Client: The target is a bacterial poly-beta-hydroxybutyrate polymerase N-terminal domain-containing protein: MEETGRTDVHSREAWTNWYLAWTSWQIASEGMPEYEVFKRARSPYETLSAREDRPETNGQHSWADLARADTEFQRAWRDWQRASGGMPEFSSYLLALDQWERVAPREPVETGSASD

The starting nanobody, numbered sequentially, is: QVQLAETGGGLVQPGGARTLSCAASESRFRISVMGWYRQAPGKPRELVAEIILEDILRYGDSLKGRFTISRDNAANTVNLQMNNLAPEDTALYYCNAGVSKRRFFTRYWGQGTQVTVSS

Predicted structure:
């Protein structure tokens, strides 16, 4: 499924605001231990989950690896958000995300936040 | 996965000009941001220029006017025209491309191309 809502004028503005807010929050988070953990946890999760049609041919090791990577990623994501409480950049990100989600095209893959 | 190939680096005289180019591999998802960052020895990586959603331009501080970014969407290529280069522009220049998946923005980076400004 293609994400195409960014071509409408309204959704383009919302996505751009989200992108800028996300970037500002990441910059403001430099030096935070929780952000460093998030960065390390994200890459394995993205790599393993991108193999959507076939885990490694060694079967159970691939599924266990994905489950472990997902658990560590979700924990790191929650920890970084909690540590960001009180940061204006995080508040701005949450507002921009909410506005983007209200105008984004429907996407059938995931139903909620990774921090849920 | 997006793979990025930079070209155009090298040695340049002060006051000179150079164009960097970066081609992105085909992507299942739209590449919504393409641009350039640079890193000089002992300094953090910094934004040089980027194009957001094909037509929104953002430049690093004090680089606007000397540097111009453009994107050829048909070729998935981004170009950086650098003019009036000075020794402080010496750095490893990295192409960057990014896609949005749900609530995350994922950046892909090239290997970097060195630009050296010396007399």
């Amino acid at each position: 499924m293609e994400e195409t809502g960014r071509t409408d004028v309204h959704s383009r503005e919302a996505w751009t605001n989200w992108y800028l807010a996300w970037t500002s929050w990441q910059i403001a988070s430099e030096g935070m231990p929780e952000y460093e953990v998030f960065k390390r946890a994200r890459s394995p999760y993205e790599t393993l989950s991108a193999r959507e049609d076939r885990p490694e041919t060694n079967g159970q090791h691939s599924w266990a690896d994905l489950a472990r990577a997902d658990t560590e990623f979700q924990r790191a994501w929650r920890d970084w958000q909690r540590a960001s409480g009180g940061m204006p950049e995080f508040s701005s990100y949450l507002l921009a995300l909410d506005q983007w989600e209200r105008v984004a095209p429907r996407e059938p893959v995931e139903t909620g936040s990774a921090s849920d | 996965q997006v793979q990025l190939a930079e070209t155009g680096g090298g040695l340049v005289q002060p006051g000179g000009a150079r164009t960097l180019s970066c081609a992105a591999s085909e992507s299942r998802f739209r590449i919504s941001v393409m641009g350039w960052y640079r890193q000089a020895p002992g300094k953090p990586r910094e934004l040089v220029a980027e194009i957001i959603l094909e037509d929104i331009l953002r430049y690093g501080d004090s680089l606007k006017g000397r540097f111009t970014i453009s994107r050829d969407n048909a070729a998935n290529t981004v170009n950086l025209q650098m003019n009036n280069l000075a020794p402080e522009d010496t750095a490893l220049y990295y192409c960057n491309a990014g896609v949005s998946k749900r609530r995350f923005f994922t950046r892909y980076w090239g290997q970097g191309t060195q630009v050296t400004v010396s007399s």

Consultant: Every structure and binding outcome here is a prediction from a modelled interface, not a measurement.

Client: Would Asp55 to Val, Thr106 to Arg and Arg107 to Met disrupt binding?

Consultant: Yes, predicted binding weakens, with no reliable pose. In the parent sequence, CDR2's Asp55 forms a salt bridge with target Arg12, while CDR3's Thr106 and Arg107 hydrogen-bond to target Glu46 and Tyr19. All three change together, so none takes the blame alone.

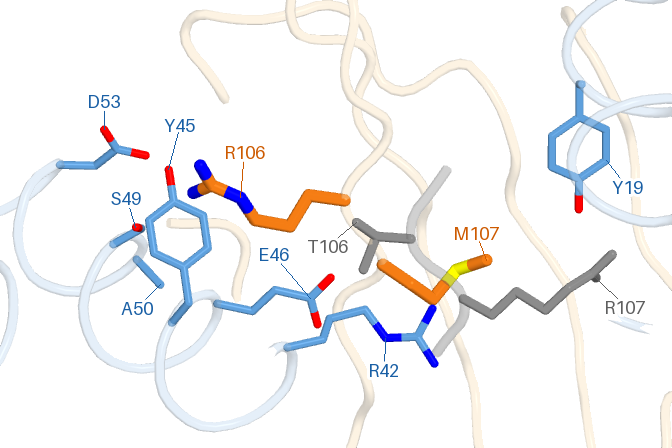
Thr106 to Arg and Arg107 to Met near Tyr19 and Glu46, with old side chains gray, new ones orange and target residues blue. The close-ups each come from a single predicted structure, whose polar contacts are dashed; the text counts only contacts that most of the models share.

Client: Predict the effect of Thr106 to Ser alone on complex formation.

Consultant: It is predicted to be unaffected. The pose shifts and serine only grazes target Arg42 and Glu46, so threonine's hydrogen bond seems dispensable here. The parent sequence stays.

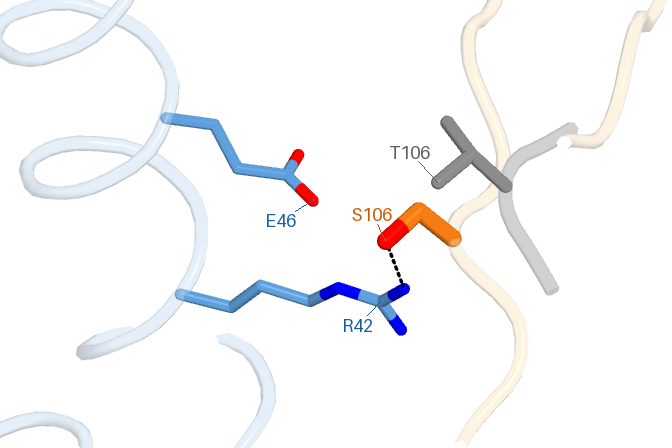
Thr106 to Ser beside target Arg42 and Glu46.

Client: Suppose we introduce Arg30 to Tyr, Ser32 to Lys, Leu53 to Ala and Arg102 to Val. What happens?

Consultant: Binding would probably weaken sharply, and no convincing pose emerges. The two arginines made little contact, but Ser32 and Leu53 both rested on target Trp15. A long charged lysine and a tiny alanine may cover that ring poorly.

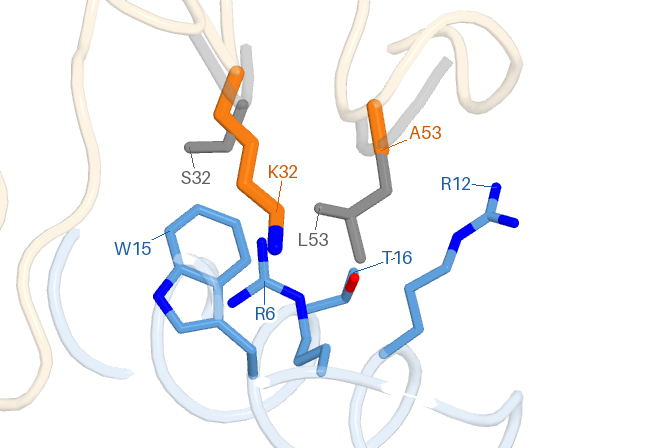
Leu53 to Ala and Ser32 to Lys around target Arg12 and Trp15.

Client: Is a variant with Arg28 to Lys, Ser100 to Ala and Thr106 to Ser a stronger binder?

Consultant: No, it is predicted to be equivalent, so we keep the parent sequence. In a shifted pose, CDR1's residue 28 loses its salt bridge to target Glu52. Ala100 touches target Trp15 without serine's hydrogen bond, and Ser106 bonds to target Glu46.

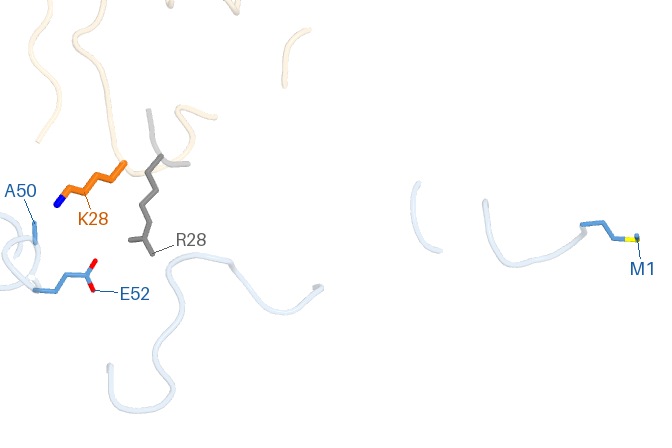
Arg28 to Lys near target Ala50 and Glu52.

Client: Ser32 to Asn, Lys101 to Arg and Phe104 to Trp: good idea or bad?

Consultant: Good idea: predicted affinity rises greatly, and this becomes the parent sequence. Asn32 stays against target Trp15, and Arg101 makes a salt bridge to target Glu46 that lysine lacked. Phe104 sat against target Trp22, Phe73 and Trp77; tryptophan trades Trp77 for Phe38 and Tyr45 and hydrogen-bonds to Glu46. A larger ring with a donor plausibly suits this acid-edged aromatic pocket, though the credit is shared.

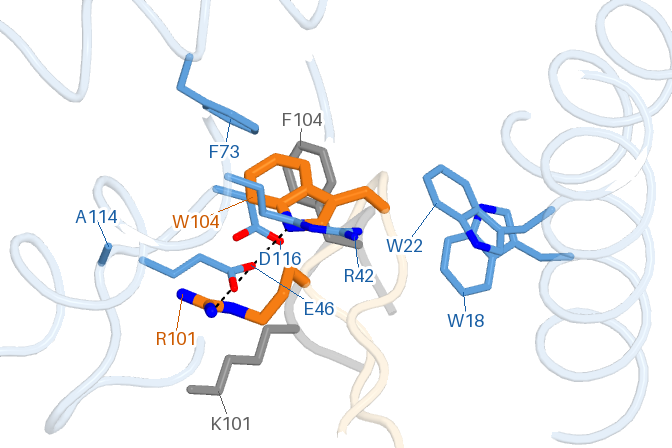
Phe104 to Trp and Lys101 to Arg among target Trp22, Glu46 and Phe73.

Client: Describe the change in predicted affinity from Arg28 to Pro, Val33 to Ile and Asp55 to Arg.

Consultant: It falls steeply, leaving no trustworthy pose. Proline cannot supply Arg28's hydrogen bonds to the target backbone at Ala50 and Gly112. Isoleucine might crowd target Trp15 and Tyr19, and Arg55 reverses the charge facing target Arg12.

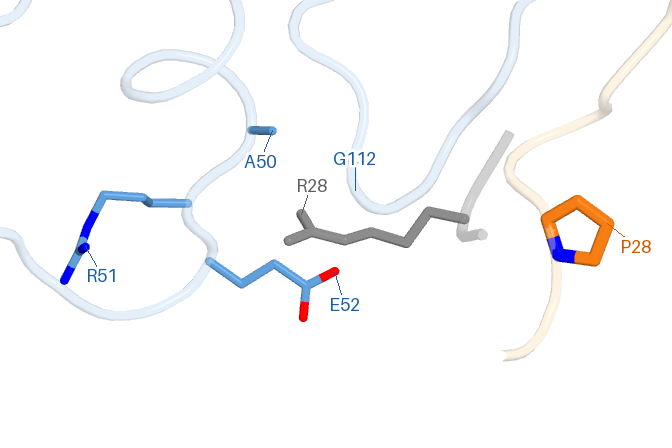
Arg28 to Pro, overlaid on the earlier pose, near target Ala50 and Gly112.

Client: Would Arg107 to Asp disrupt binding?

Consultant: Yes, predicted binding drops. Arginine hydrogen-bonds to target Tyr19, Thr23 and Gln26, whereas the shorter aspartate only brushes target Gln26 and Arg42. In this setting, it seems to give up those bonds without finding a replacement.

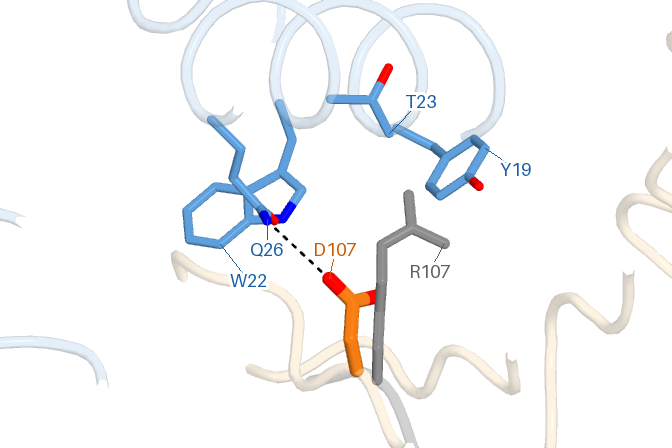
Arg107 to Asp beside target Tyr19, Thr23 and Gln26.

Client: How would Leu53 to Asp, Ser100 to Ala and Trp104 to Phe affect complex formation?

Consultant: It is predicted to be strongly disfavoured, with no dependable pose. Phenylalanine cannot make tryptophan's bond to target Glu46. However, Phe104 and Ala100 both appeared in earlier docked designs, which casts suspicion on Asp53, a charge where leucine covered target Trp15.

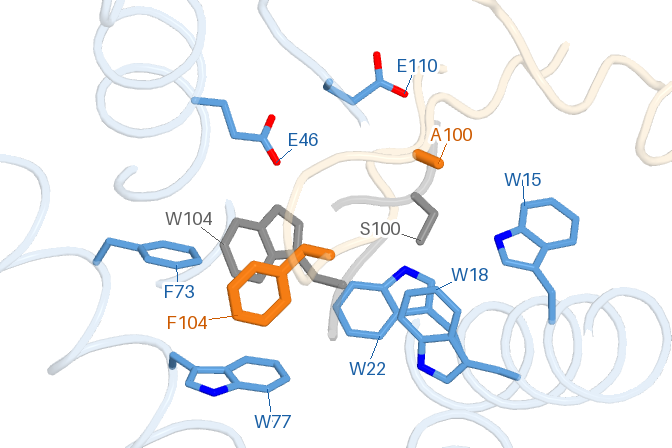
Trp104 to Phe and Ser100 to Ala near target Trp15, Trp22 and Glu46.

Client: Suppose only Arg28 to Lys is introduced. What then?

Consultant: Probably little change in binding, and the parent sequence stands. Lysine finds no lasting contact, so arginine's bonds to target Ala50 and Gly112 appear to add little.

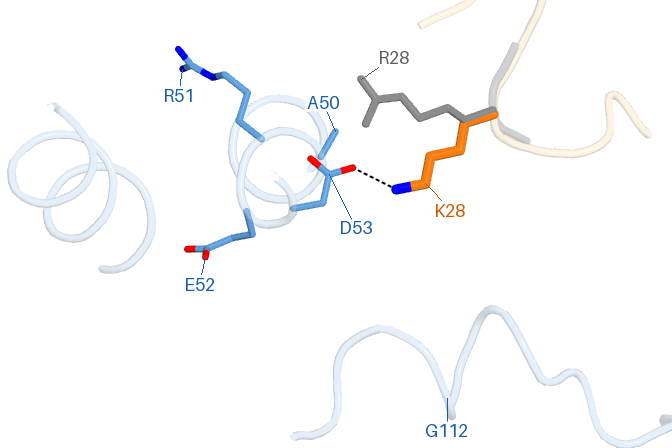
Arg28 to Lys near target Ala50 and Gly112.

Client: Is the Asp55 to Arg variant a stronger binder?

Consultant: No, it is predicted to be far weaker, and its placement is uncertain. This single mutation replaces the acid paired with target Arg12 with a positive charge, probably turning attraction into repulsion.

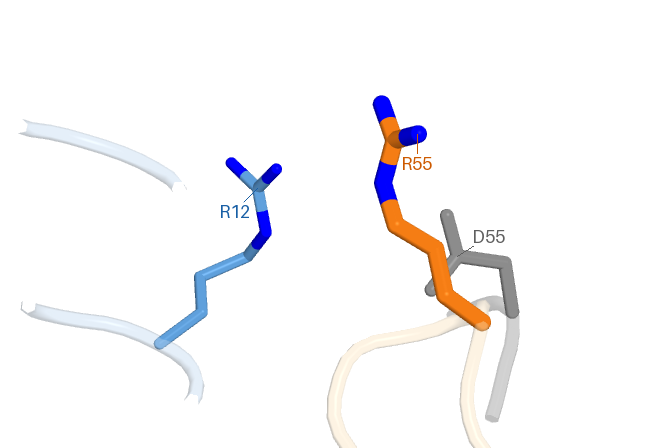
Asp55 to Arg facing target Arg12.

Client: Good or bad idea: Phe29 to Pro, Ile52 to Val, Ile56 to Leu and Arg107 to Tyr?

Consultant: Bad idea: predicted binding drops heavily. Residues 29 and 56 hardly touch the target either way, but the shorter Val52 loses target Thr16. Tyr107 gains target Trp22 while giving up arginine's hydrogen bonds, and binder Leu53 loses its backbone bond to target Arg12. Those losses may add up.

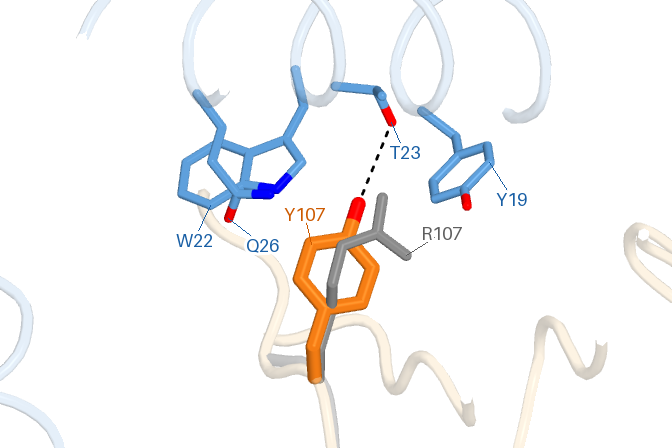
Arg107 to Tyr among target Tyr19, Trp22 and Gln26.

Client: What happens to predicted affinity with Arg28 to Lys, Ser100 to Ala, Arg101 to Gly and Thr106 to Ser?

Consultant: It falls. Ser106 keeps the hydrogen bond to target Glu46, but Gly101 loses the salt bridge to it. The other three mutations were tolerated together in the starting design, making glycine the likeliest cause.

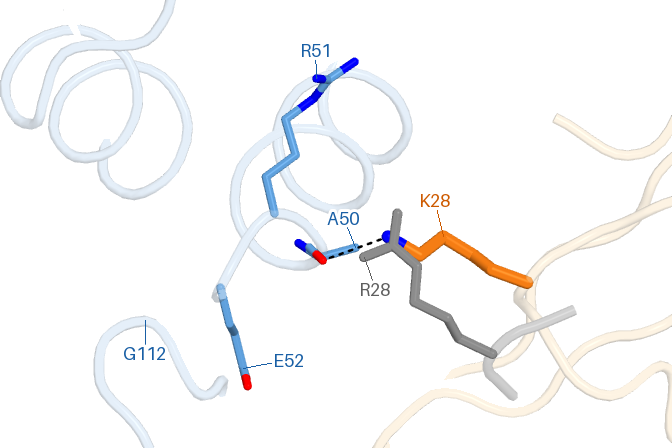
Arg28 to Lys near target Ala50 and Glu52.

Client: Would Arg28 to Asp, Glu54 to Asp and Phe105 to Trp disrupt binding?

Consultant: Yes, severely in the prediction, which settles on no clear pose. Binder Glu54 had no stable contact, and Arg28's bonds looked expendable. Phe105 nestles among target Trp15, Trp18, Tyr19 and Trp22, where tryptophan may be too bulky.

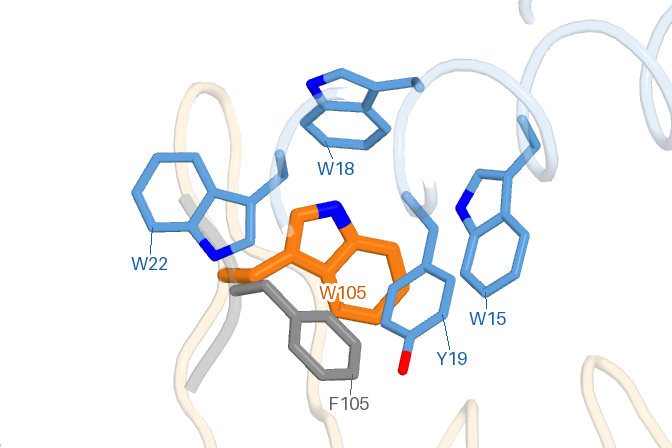
Phe105 to Trp among target Trp15, Trp18, Tyr19 and Trp22.

Client: Predict complex formation with Glu54 to Lys, Asp55 to Gln and Trp104 to Ser.

Consultant: It is expected to be strongly disfavoured, without a credible pose. CDR2 loses two negative charges, including target Arg12's partner, and serine is too small to fill Trp104's pocket. Either could be responsible.

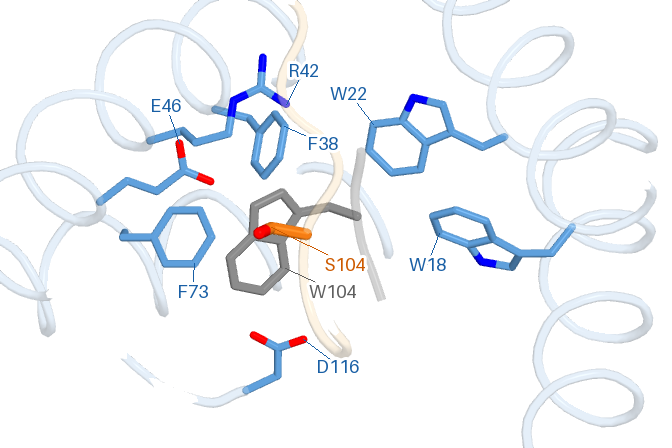
Trp104 to Ser, overlaid on the earlier pose, near target Trp22, Phe38 and Phe73.

Client: Suppose we make Val33 to Met, Arg102 to Lys, Phe105 to Gln and Thr106 to Asp?

Consultant: Binding would probably weaken greatly, and the docking is unresolved. Gln105 removes the ring from the target's aromatic cluster, and Asp106 would face another acid, target Glu46. The other mutations may also disturb Val33's packing and Arg102's salt bridge to target Asp116.

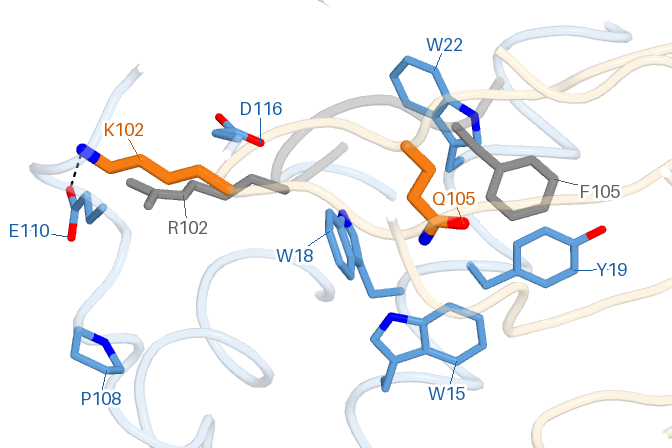
Phe105 to Gln and Arg102 to Lys near target Trp18, Trp22 and Asp116.

Client: Does Asp55 to Glu with Arg101 to Lys, Thr106 to His and Arg107 to Ser give a stronger binder?

Consultant: No, a far weaker one is predicted, in a shifted pose. Glu55 preserves the bridge to target Arg12. However, Lys101 and His106 lose their polar bonds to target Glu46, and Ser107 loses arginine's hydrogen bonds, so CDR3 is the likely problem.

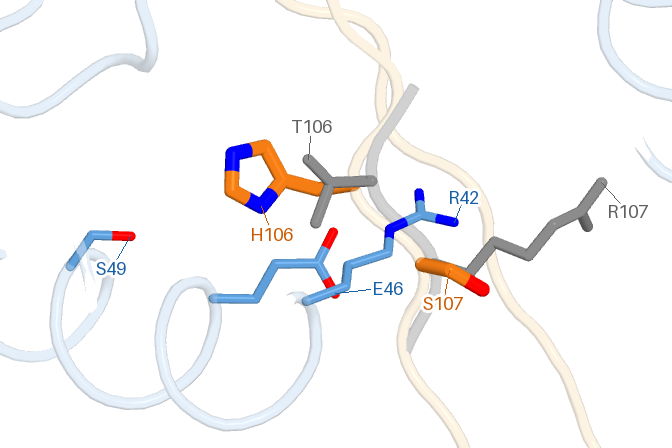
Arg107 to Ser and Thr106 to His near target Arg42 and Glu46, with the old binder overlaid on the new pose.

Client: Arg28 to Lys, Gly98 to Val, Val99 to Thr and Thr106 to Ser: good idea or bad?

Consultant: Good idea: predicted affinity rises, and we carry all four forward. In CDR3, Val98 lies against target Tyr19, where glycine made no steady contact. Ser106 keeps target Glu46 and adds Arg42, and binder Tyr108 gains a bond to Glu46. Lys28 and Thr99 hold no contacts. The added hydrophobic packing may help, but no variant isolates it.

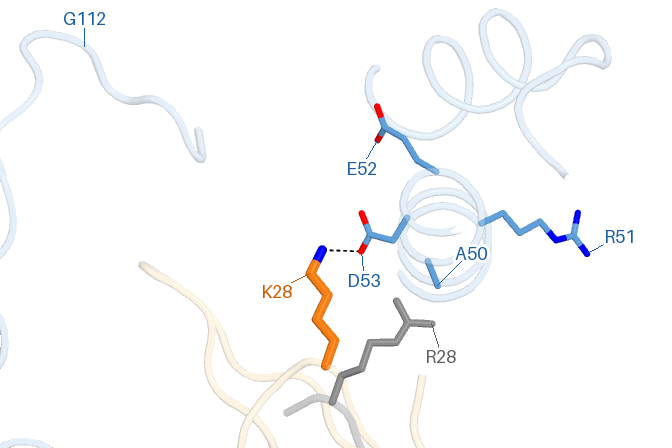
Arg28 to Lys near target Ala50 and Gly112.

Client: Describe the change in predicted affinity from Arg107 to Asp in this parent sequence.

Consultant: It rises, so the mutation is kept. Aspartate again gives up the bonds to target Tyr19, Thr23 and Gln26, but now forms a salt bridge with target Arg42. Binder Phe105 also regains a backbone bond to Arg42 that the previous variant lost. The intervening CDR3 mutations may position the acid better, which would explain why it hurt earlier.

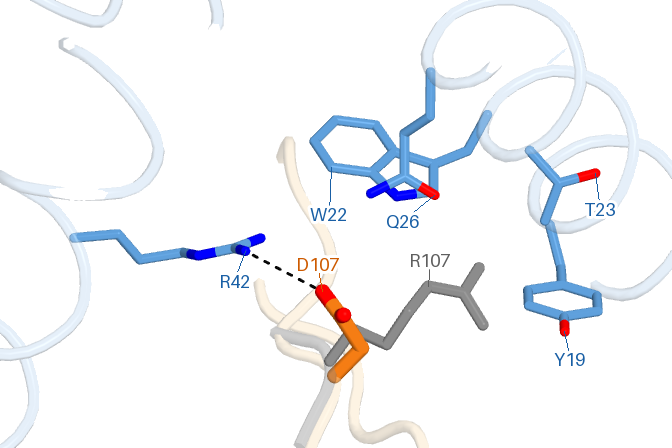
Arg107 to Asp near target Tyr19, Gln26 and Arg42.

Client: Would Leu53 to Glu, Ser100 to Pro, Ser106 to Val and Tyr108 to Val disrupt binding?

Consultant: Yes, predicted binding weakens. Glu53 keeps its backbone bond to target Arg12 but no longer packs against it, and Pro100 retains serine's contacts. Val106 cannot hydrogen-bond to target Glu46, and Val108 loses a marginal contact there. The cost could be shared.

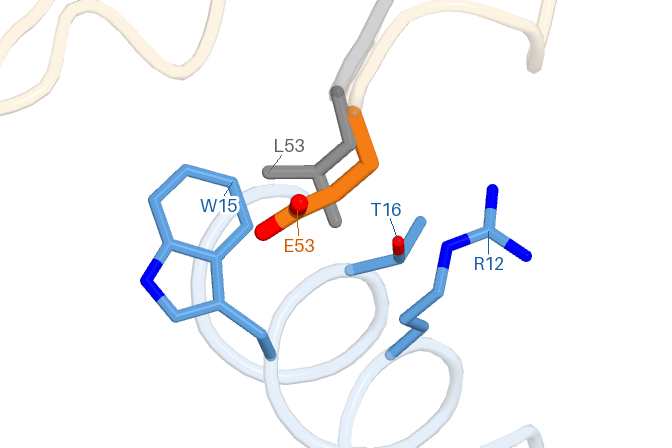
Leu53 to Glu beside target Arg12 and Trp15.

Client: Which design is best overall?

Consultant: The variant that gains Asp107 after Val98. It has a confidently modelled interface and is predicted to bind far better than the starting design: QVQLAETGGGLVQPGGARTLSCAASESKFRINVMGWYRQAPGKPRELVAEIILEDILRYGDSLKGRFTISRDNAANTVNLQMNNLAPEDTALYYCNAVTSRRRWFSDYWGQGTQVTVSS

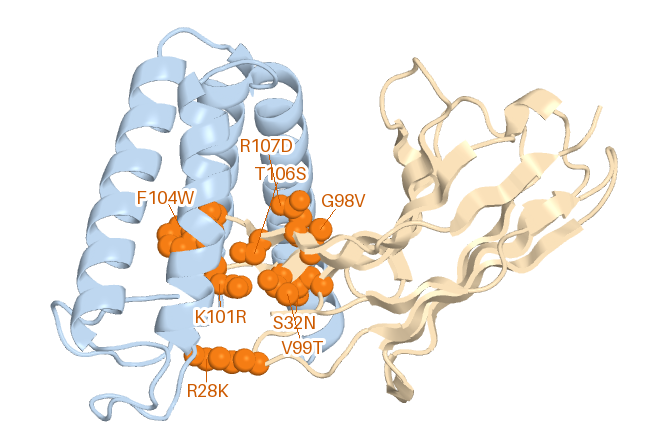
The final complex, with the target pale blue, the binder pale orange and side chains that differ from the start as orange spheres.

Client: What does this target want from a binder?

Consultant: The predictions favour hydrophobic cover for its helical aromatic patch. Binder Phe105 sits among target Trp15, Trp18, Tyr19 and Trp22, and Trp104 fills the neighbouring pocket by target Tyr45 and Phe73. Binder Val33, Ile52, Leu53 and Val98 extend the cover.

Around that core, they favour matched polar partners: an acid at binder position 55 for target Arg12, Arg101 and a small hydroxyl side chain at 106 for target Glu46, and Asp107 for target Arg42, provided the loop lets it reach. Position 28 tolerates lysine or arginine.

The clearest thing to avoid is a positive charge at 55. Shrinking 104, replacing Phe105, putting alanine or an acid at 53, and losing the bonds to target Glu46 also look unfavourable, though that evidence comes from combined mutations.